A histidine sits on one of the helices of our target, a bacterial HEPN domain-containing protein. Its ring can both stack against a neighbor and form hydrogen bonds, and it shares a mostly helical site with greasy and charged side chains.

The target sequence is: MVAFHTQQCVEKCLKSLLEEFGIESGKTHNLLTLKAAVERKDPVDLDEDTLSLLNKLYIDSRYPGEFGLLPTGAPTVDEAREFALFAHETMRITTEILAGQGKPGR

We start from this 65-residue minibinder, which meets the site with two helices: SEKEIIEGLIKRSEDIRDRIEDVMDAIKDSPNPSKHRIYGYLSTMVSYLEISLNAFEMAERELNQ

Predicted starting complex, target first:
């Protein structure tokens, strides 16, 4: 369950940072594109291999008959746990940046 | 153990939800013209966390049978 929602969670995190930075995100769902845009202002330590995998999960879920599949098939219990931890870490990083480390002035 | 893993995921989910809600409260006073959109994204993340917590708690109950 959580693994299939991880892509959306990470996408929302990155888009919230772009809004904070005043950067236009458009309508993209590509997590690597969003990460690159965020990093113009603030580096984020997010594993790009994981982001690439999440991109594939989102794309496959938009086509009938291919919902939630990795290139190797449905995620294992261990993979689902790792996706949940990745989402948690992404949310932690996002909230730290949004909480602002001295951003009262631009 | 599987039980310890689930308990850890519940704890971490609750901690992150609390952190997100603290940021949501703080952003109400932000001068950022996009603060309402940021609030909306954070609210969506809380919704996903609540769904995940419900699933983890159901799994925890099954392990305790």
């Amino acid at each position: 369950m959580v693994a299939f929602h991880t892509q959306q969670c990470v996408e929302k995190c990155l888009k919230s940072l772009l809004e904070e930075f005043g950067i236009e995100s458009g309508k993209t769902h590509n997590l690597l594109t969003l990460k690159a845009a965020v990093e113009r202002k603030d580096p984020v330590d997010l594993d790009e291999d994981t982001l690439s995998l999440l991109n594939k999960l989102y794309i496959d879920s938009r086509y009938p008959g291919e919902f939630g599949l990795l290139p190797t098939g449905a995620p294992t219990v261990d993979e689902a746990r790792e996706f949940a931890l990745f989402a948690h870490e992404t949310m932690r990083i996002t909230t730290e940046i949004l909480a602002g480390q001295g951003k009262p002035g631009r | 153990s599987e039980k310890e893993i689930i308990e850890g995921l519940i704890k971490r989910s609750e901690d992150i939800r609390d952190r997100i809600e603290d940021v949501m409260d703080a952003i109400k006073d932000s001068p950022n013209p996009s603060k309402h959109r940021i609030y909306g994204y954070l609210s969506t993340m809380v919704s996903y966390l609540e769904i995940s917590l419900n699933a983890f708690e159901m799994a925890e109950r099954e392990l305790n049978q």

All structures and outcomes here are computed predictions, and none has been tested by experiment. Each mutant carries one or more swaps in the binder and is compared with the baseline, the best design so far.

We begin with V23K. Val23, on the binder's first helix, rests against Thr95 and Leu98 of the target. As a result of V23K, predicted affinity decreases sharply. The lysine still reaches target Leu98 but loses Thr95, and the binder's Ile38 and Leu42 come off Leu98 too. A charge probably disrupts this small hydrophobic cluster. Val23 stays.

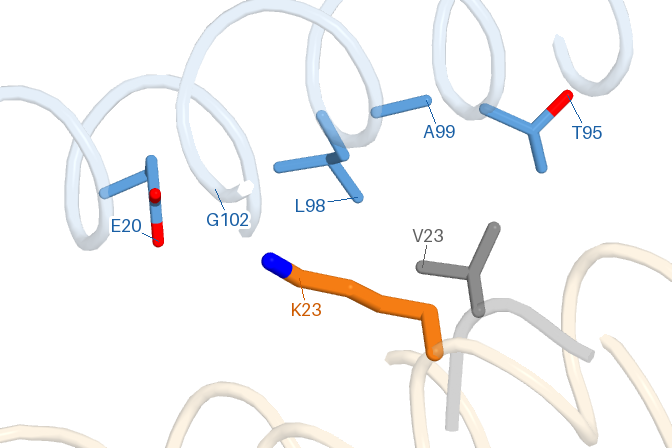
V23K near target Thr95 and Leu98, with the old side chain in gray, the new one in orange and target residues in blue. These views use one predicted model apiece and draw its polar contacts as dashes; some don't hold up in repeat predictions, and the text doesn't count them.

Next is I16S, also on the first helix, where the isoleucine lies against the target's His88 and Met91. The substitution enhances modelled affinity for the target. Serine keeps the contact with Met91 and hydrogen-bonds to His88. A small hydroxyl seems to suit the histidine better than branched hydrocarbon does, even though a little packing is lost elsewhere. This mutant becomes the baseline.

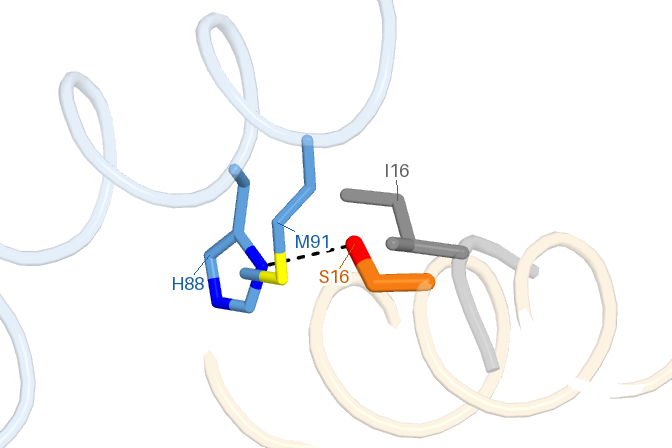
I16S beside target His88 and Met91.

L9H/F56D changes one residue on each helix. Leu9 only grazes target Ala84, and Phe56 only grazes target Val2. As a result of the pair, predicted affinity toward the target is gained. The new histidine sits against Ala84 and hydrogen-bonds to target His88, while the aspartate finds no lasting partner. The added bond may help, as may removing a little-used aromatic ring, but we cannot separate the two. Both swaps are carried forward.

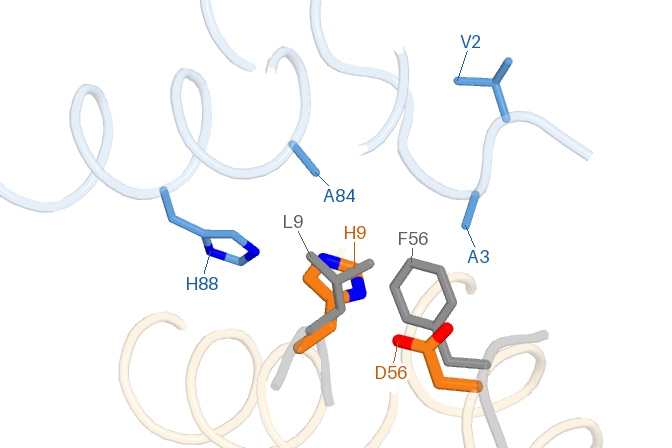
L9H/F56D with target Val2, Ala3, Ala84 and His88.

Consider M45K. Met45, on the second helix, lies against the target's Cys9, Lys12 and Cys13. With this swap, the binder is expected to bind much less readily. The model can no longer place it with confidence. Lysine is about as long as methionine, so the likely trouble is its charge, pushed into a largely nonpolar spot beside target Lys12. We keep the baseline.

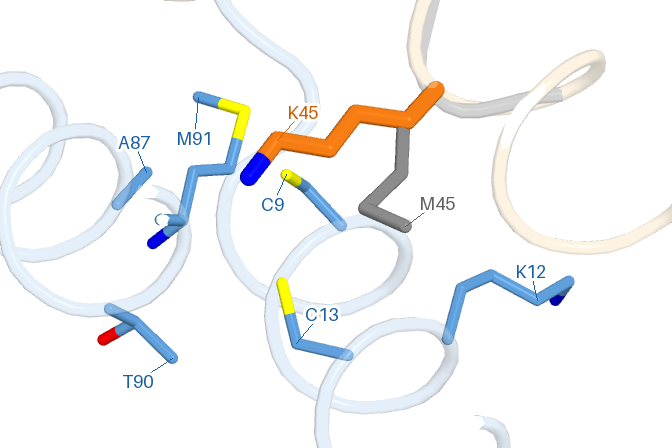
M45K, overlaid on the baseline pose, with target Cys9, Lys12, Cys13 and Met91.

In I5K/L42V, the outgoing Ile5 leans on target Arg81 and Leu42 on target Leu98. As a result of these swaps, computed affinity falls steeply. The lysine brings a positive charge close to Arg81, and the shorter valine hardly reaches the target's Leu98 and Ser16. Repulsion, lost packing or both could be responsible. Neither swap is kept.

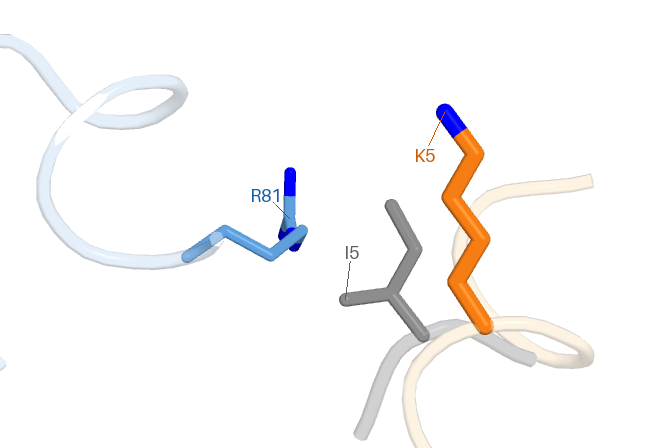
I5K next to target Arg81.

R37A/Y41E alters neighboring turns of the second helix. Arg37 forms a salt bridge with target Glu19, and Tyr41 spreads over the target's Lys12, Lys15, Ser16 and Glu19. The double substitution greatly reduces predicted affinity, and no reliable bound arrangement emerges. Alanine cannot make the salt bridge, and the new glutamate would sit near Glu19, so the pair plausibly turns attraction into repulsion. The baseline stands.

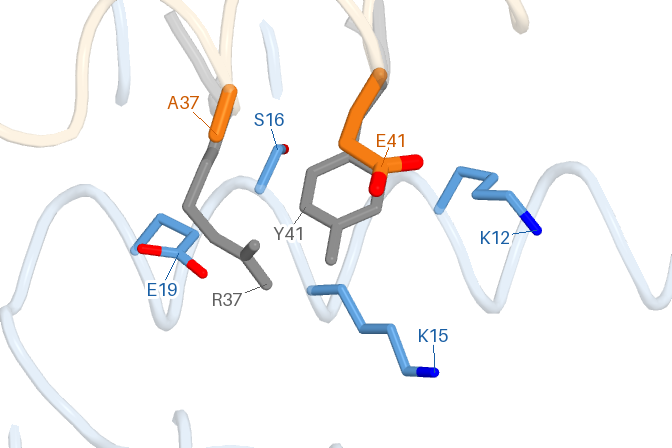
R37A/Y41E, overlaid on the baseline pose, with target Lys12, Lys15, Ser16 and Glu19.

Now take S13T/Y41E/L49F. Ser13 brushes target His88, Tyr41 covers the patch just described, and Leu49 touches target Phe4 and Met91. With these swaps, much of the modelled affinity is lost. Again the binder's position is uncertain. Sharing Y41E with the previous mutant makes the glutamate a suspect, although it has company both times, and a bulkier residue at 49 could crowd Met91. We discard all three.

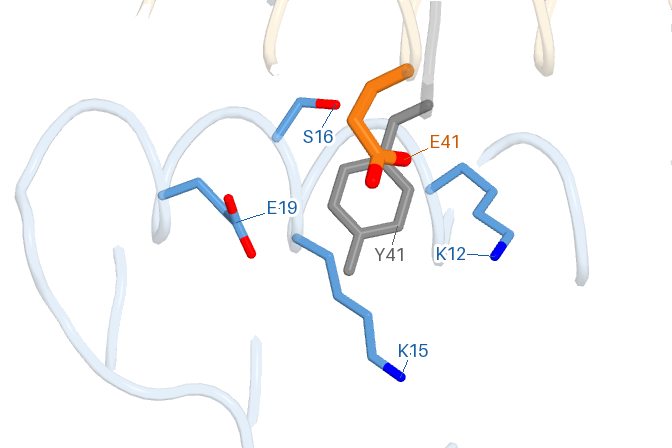
Y41E among target Lys12, Lys15, Ser16 and Glu19.

R19K/L42M/L49A replaces Arg19, which lies along target Arg92 and Thr95, together with Leu42, on target Leu98, and Leu49, on target Phe4 and Met91. The binder is now predicted to bind less readily. Methionine preserves the Leu98 contact, but lysine only skims Thr95 and alanine only skims the target's His88 and Met91. The binder shifts, trading some contacts for others. Thinner packing is a reasonable explanation, and the baseline is unchanged.

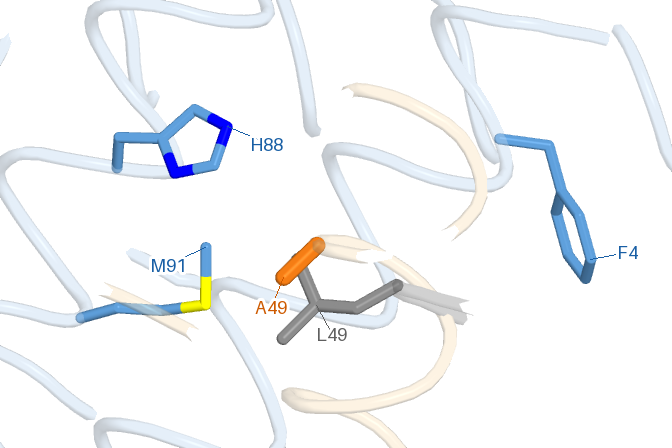
L49A with target Phe4, His88 and Met91.

In I20D/S34K/L49F, Ile20 starts out against target Met91, Ser34 hydrogen-bonds to target Glu19, and Leu49 touches target Phe4 and Met91. As a result of the three swaps, expected affinity drops a long way. The model settles on no trustworthy complex. An aspartate facing methionine would be costly to bury, but the lost serine hydroxyl or the larger phenylalanine might also matter. None is retained.

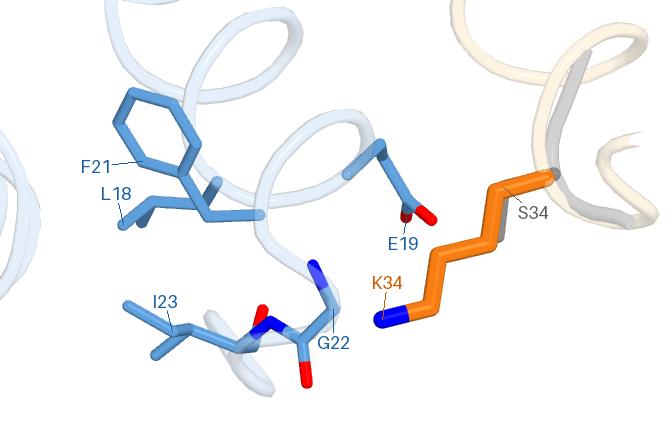
S34K, overlaid on the baseline pose, near target Leu18, Glu19 and Phe21.

D56Y returns to the far end of the second helix, where Asp56 has no persistent contact with the target. The substitution is roughly neutral with respect to predicted affinity. Tyrosine hydrogen-bonds to the backbone of target Met1, while a few contacts elsewhere lapse, including the bond from binder His9 to target His88. These changes may cancel, or this edge position may matter little. Asp56 remains.

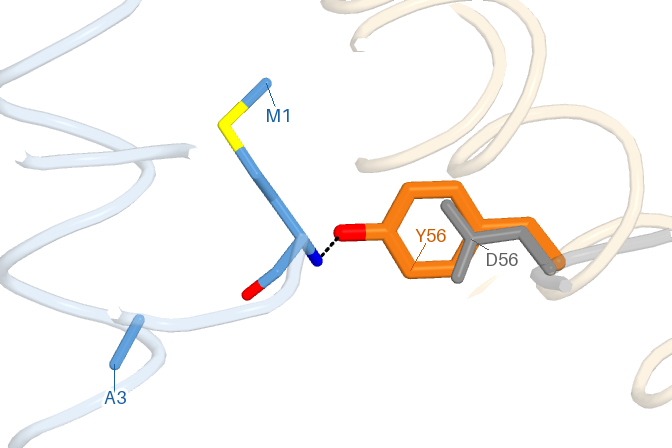
D56Y near target Met1 and Ala3.

R37K/Y48F involves Arg37, the partner of target Glu19, and Tyr48, which covers the target's Phe4, His5, Gln8 and Cys9. As a result of the pair, modelled affinity is neither appreciably gained nor lost. Lysine maintains the salt bridge, and phenylalanine keeps the same neighbors apart from Phe4. Apparently either positive side chain serves at 37, and the hydroxyl at 48 is dispensable. With no gain, we keep the baseline.

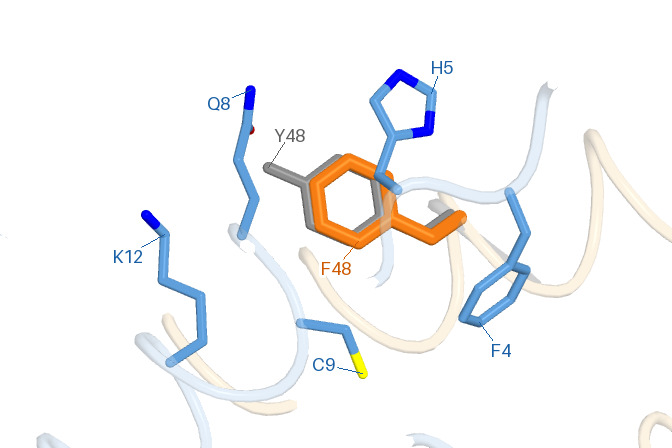
Y48F with target Phe4, His5, Gln8, Cys9 and Lys12.

K11E/Y48L changes that same tyrosine along with Lys11, which has no regular partner on the target. The binder is expected to bind about as before. Glutamate likewise stays out of the interface, and leucine lies against target His5, Gln8 and Cys9. Losing contacts with target Phe4 and the His9 bond to target His88 seems to cost little. Position 48 appears to need nonpolar bulk, with or without a ring. The baseline holds.

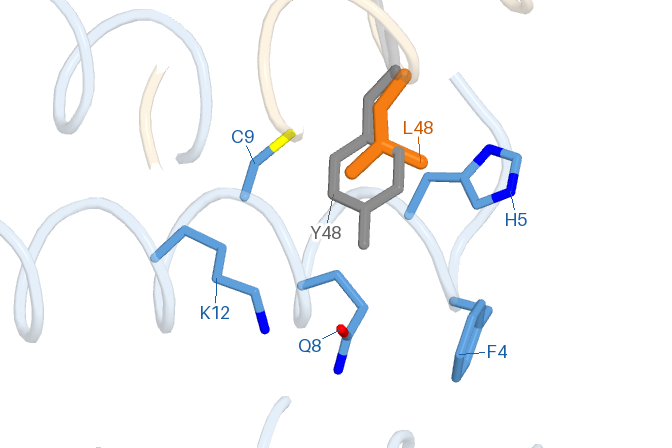
Y48L with target Phe4, His5, Gln8, Cys9 and Lys12.

Next comes H9L/T44D/M45I. His9 touches target Ala84 and bonds to target His88, Thr44 rests on target Lys12, and Met45 contacts the target's Cys9, Lys12 and Cys13. As a result of these swaps, predicted affinity increases. Aspartate forms a salt bridge with Lys12, isoleucine keeps methionine's neighbors and adds target Met91, and the restored Leu9 leans on target Arg81.

Elsewhere a few contacts fade, but binder Ser13 now hydrogen-bonds to His88, and the binder's Glu2 and Lys35 pair with the target's Arg81 and Glu20. Better charge matching and snugger packing probably contribute, though no single swap can take the credit. This mutant is the new baseline.

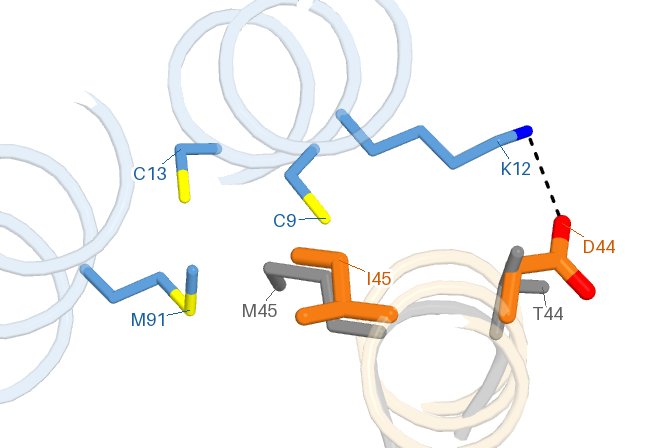
T44D/M45I with target Cys9, Lys12, Cys13 and Met91.

Y41S replaces the ring that now covers the target's Lys12, Lys15 and Ser16. The substitution leaves computed affinity essentially unchanged. Serine makes only glancing contact with Lys12 and Ser16, so the ring's broad footprint appears unnecessary in this baseline. The earlier Y41E mutants may therefore have suffered from the added charge or their other swaps. We keep Tyr41.

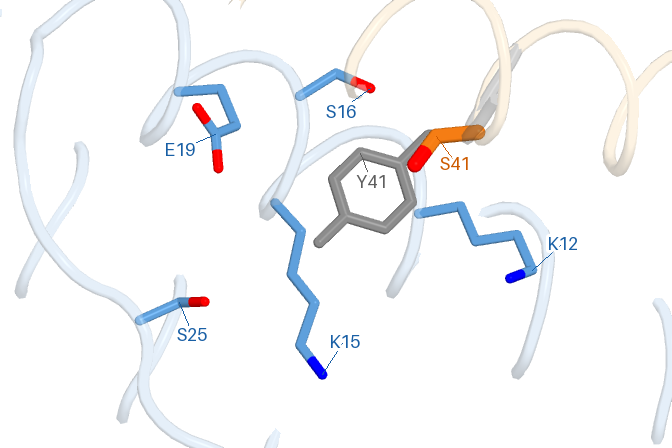
Y41S with target Lys12, Lys15, Ser16 and Glu19.

In R19Y/I38M/Y41L, Arg19 initially touches target Arg92 and Thr95, Ile38 sits among the target's Ser16, Glu19, Glu20 and Leu98, and Tyr41 covers its usual patch. With these swaps, a great deal of predicted affinity is lost. Yet methionine and leucine keep their predecessors' neighbors, and the new tyrosine still touches Thr95. Packing slips at target Arg92, Arg81 and Cys9, but these modest changes do not explain so large a fall. The mutant is set aside.

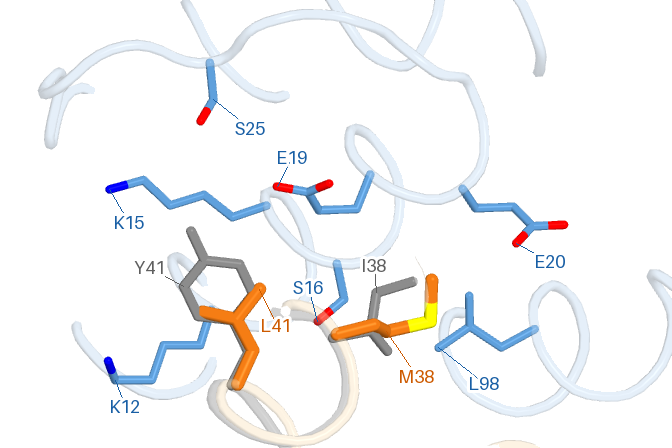
I38M/Y41L with target Lys12, Lys15, Ser16, Glu19, Glu20 and Leu98.

S16L/K35M/R37T acts on three polar residues: binder Ser16 bonds to target His88, and Lys35 and Arg37 form salt bridges with target Glu20 and Glu19. The binder is now modelled to bind less readily. Leucine lies against the target's His88, Met91 and Arg92, methionine touches target Arg106, and threonine only rests on Glu19. The first helix also lets go of target Arg81. Added packing seems not to repay the lost polar bonds, consistent with the I16S result. The baseline stays.

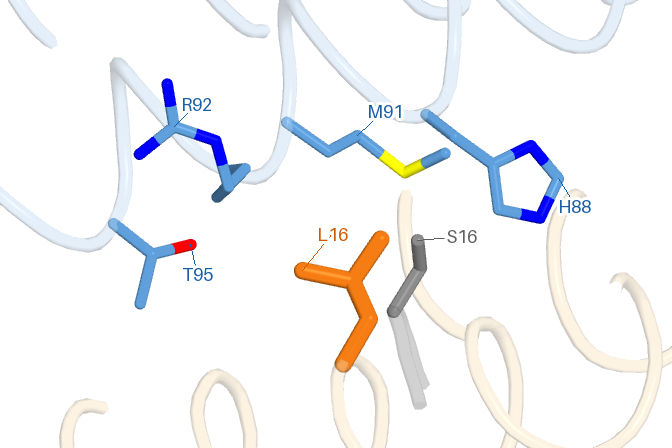
S16L with target His88, Met91, Arg92 and Thr95.

R12Q/R19I/I20E lies wholly on the first helix. Arg12 stretches over target Leu85 and His88, Arg19 over target Arg92 and Thr95, and Ile20 meets target Met91. As a result of these swaps, expected affinity decreases markedly. The model finds no convincing placement. As with I20D, an acid would face Met91, though shortening the two arginines could also do harm. These swaps are dropped.

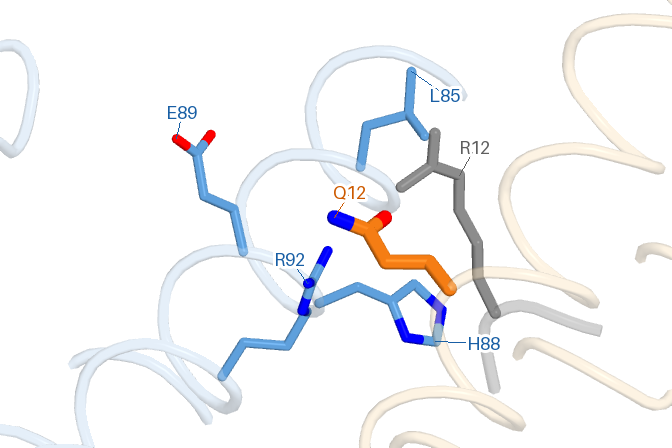
R12Q with target Leu85, His88, Glu89 and Arg92.

The best design overall is the H9L/T44D/M45I mutant. Since position 9 is back to leucine, it differs from the start by I16S/T44D/M45I/F56D. It is predicted to bind far better than the starting design, with a confidently modelled interface.

Its sequence is: SEKEIIEGLIKRSEDSRDRIEDVMDAIKDSPNPSKHRIYGYLSDIVSYLEISLNADEMAERELNQ

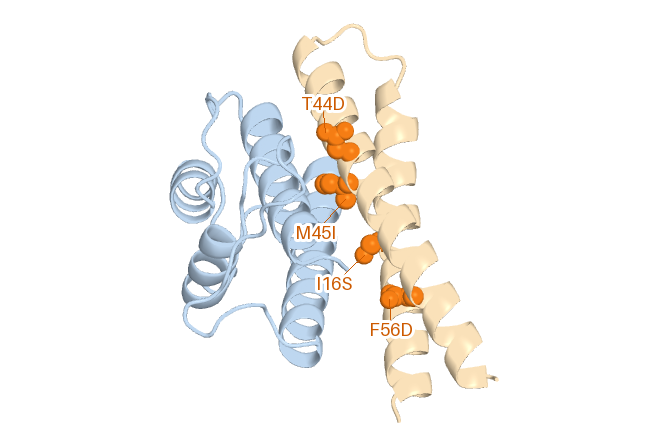
The final complex, with the target in pale blue, the binder in pale orange and side chains that differ from the start as orange spheres.

What does this target want from a binder? The predictions favor a nonpolar core, with valine at binder position 23 against target Thr95 and Leu98, and isoleucine or methionine at 45 against the target's Cys9, Lys12 and Cys13. Lysine is strongly disfavored at both. Evidence from combined swaps also supports keeping Ile20 and Leu49 on target Met91, and Leu42 on target Leu98.

Around that core, the predictions favor matched polar partners, most clearly a serine at binder position 16 for target His88. Less directly, they support an aspartate at 44 for target Lys12, and positive side chains at 35 and 37 for target Glu20 and Glu19. Positions 11 and 56 look permissive, 48 accepts a ring or leucine, and 41 can shrink to serine. Acids at 20 or 41, lysine at 5 near target Arg81, phenylalanine at 49 and replacements for Arg19 are best avoided, bearing in mind that each appears only alongside other swaps.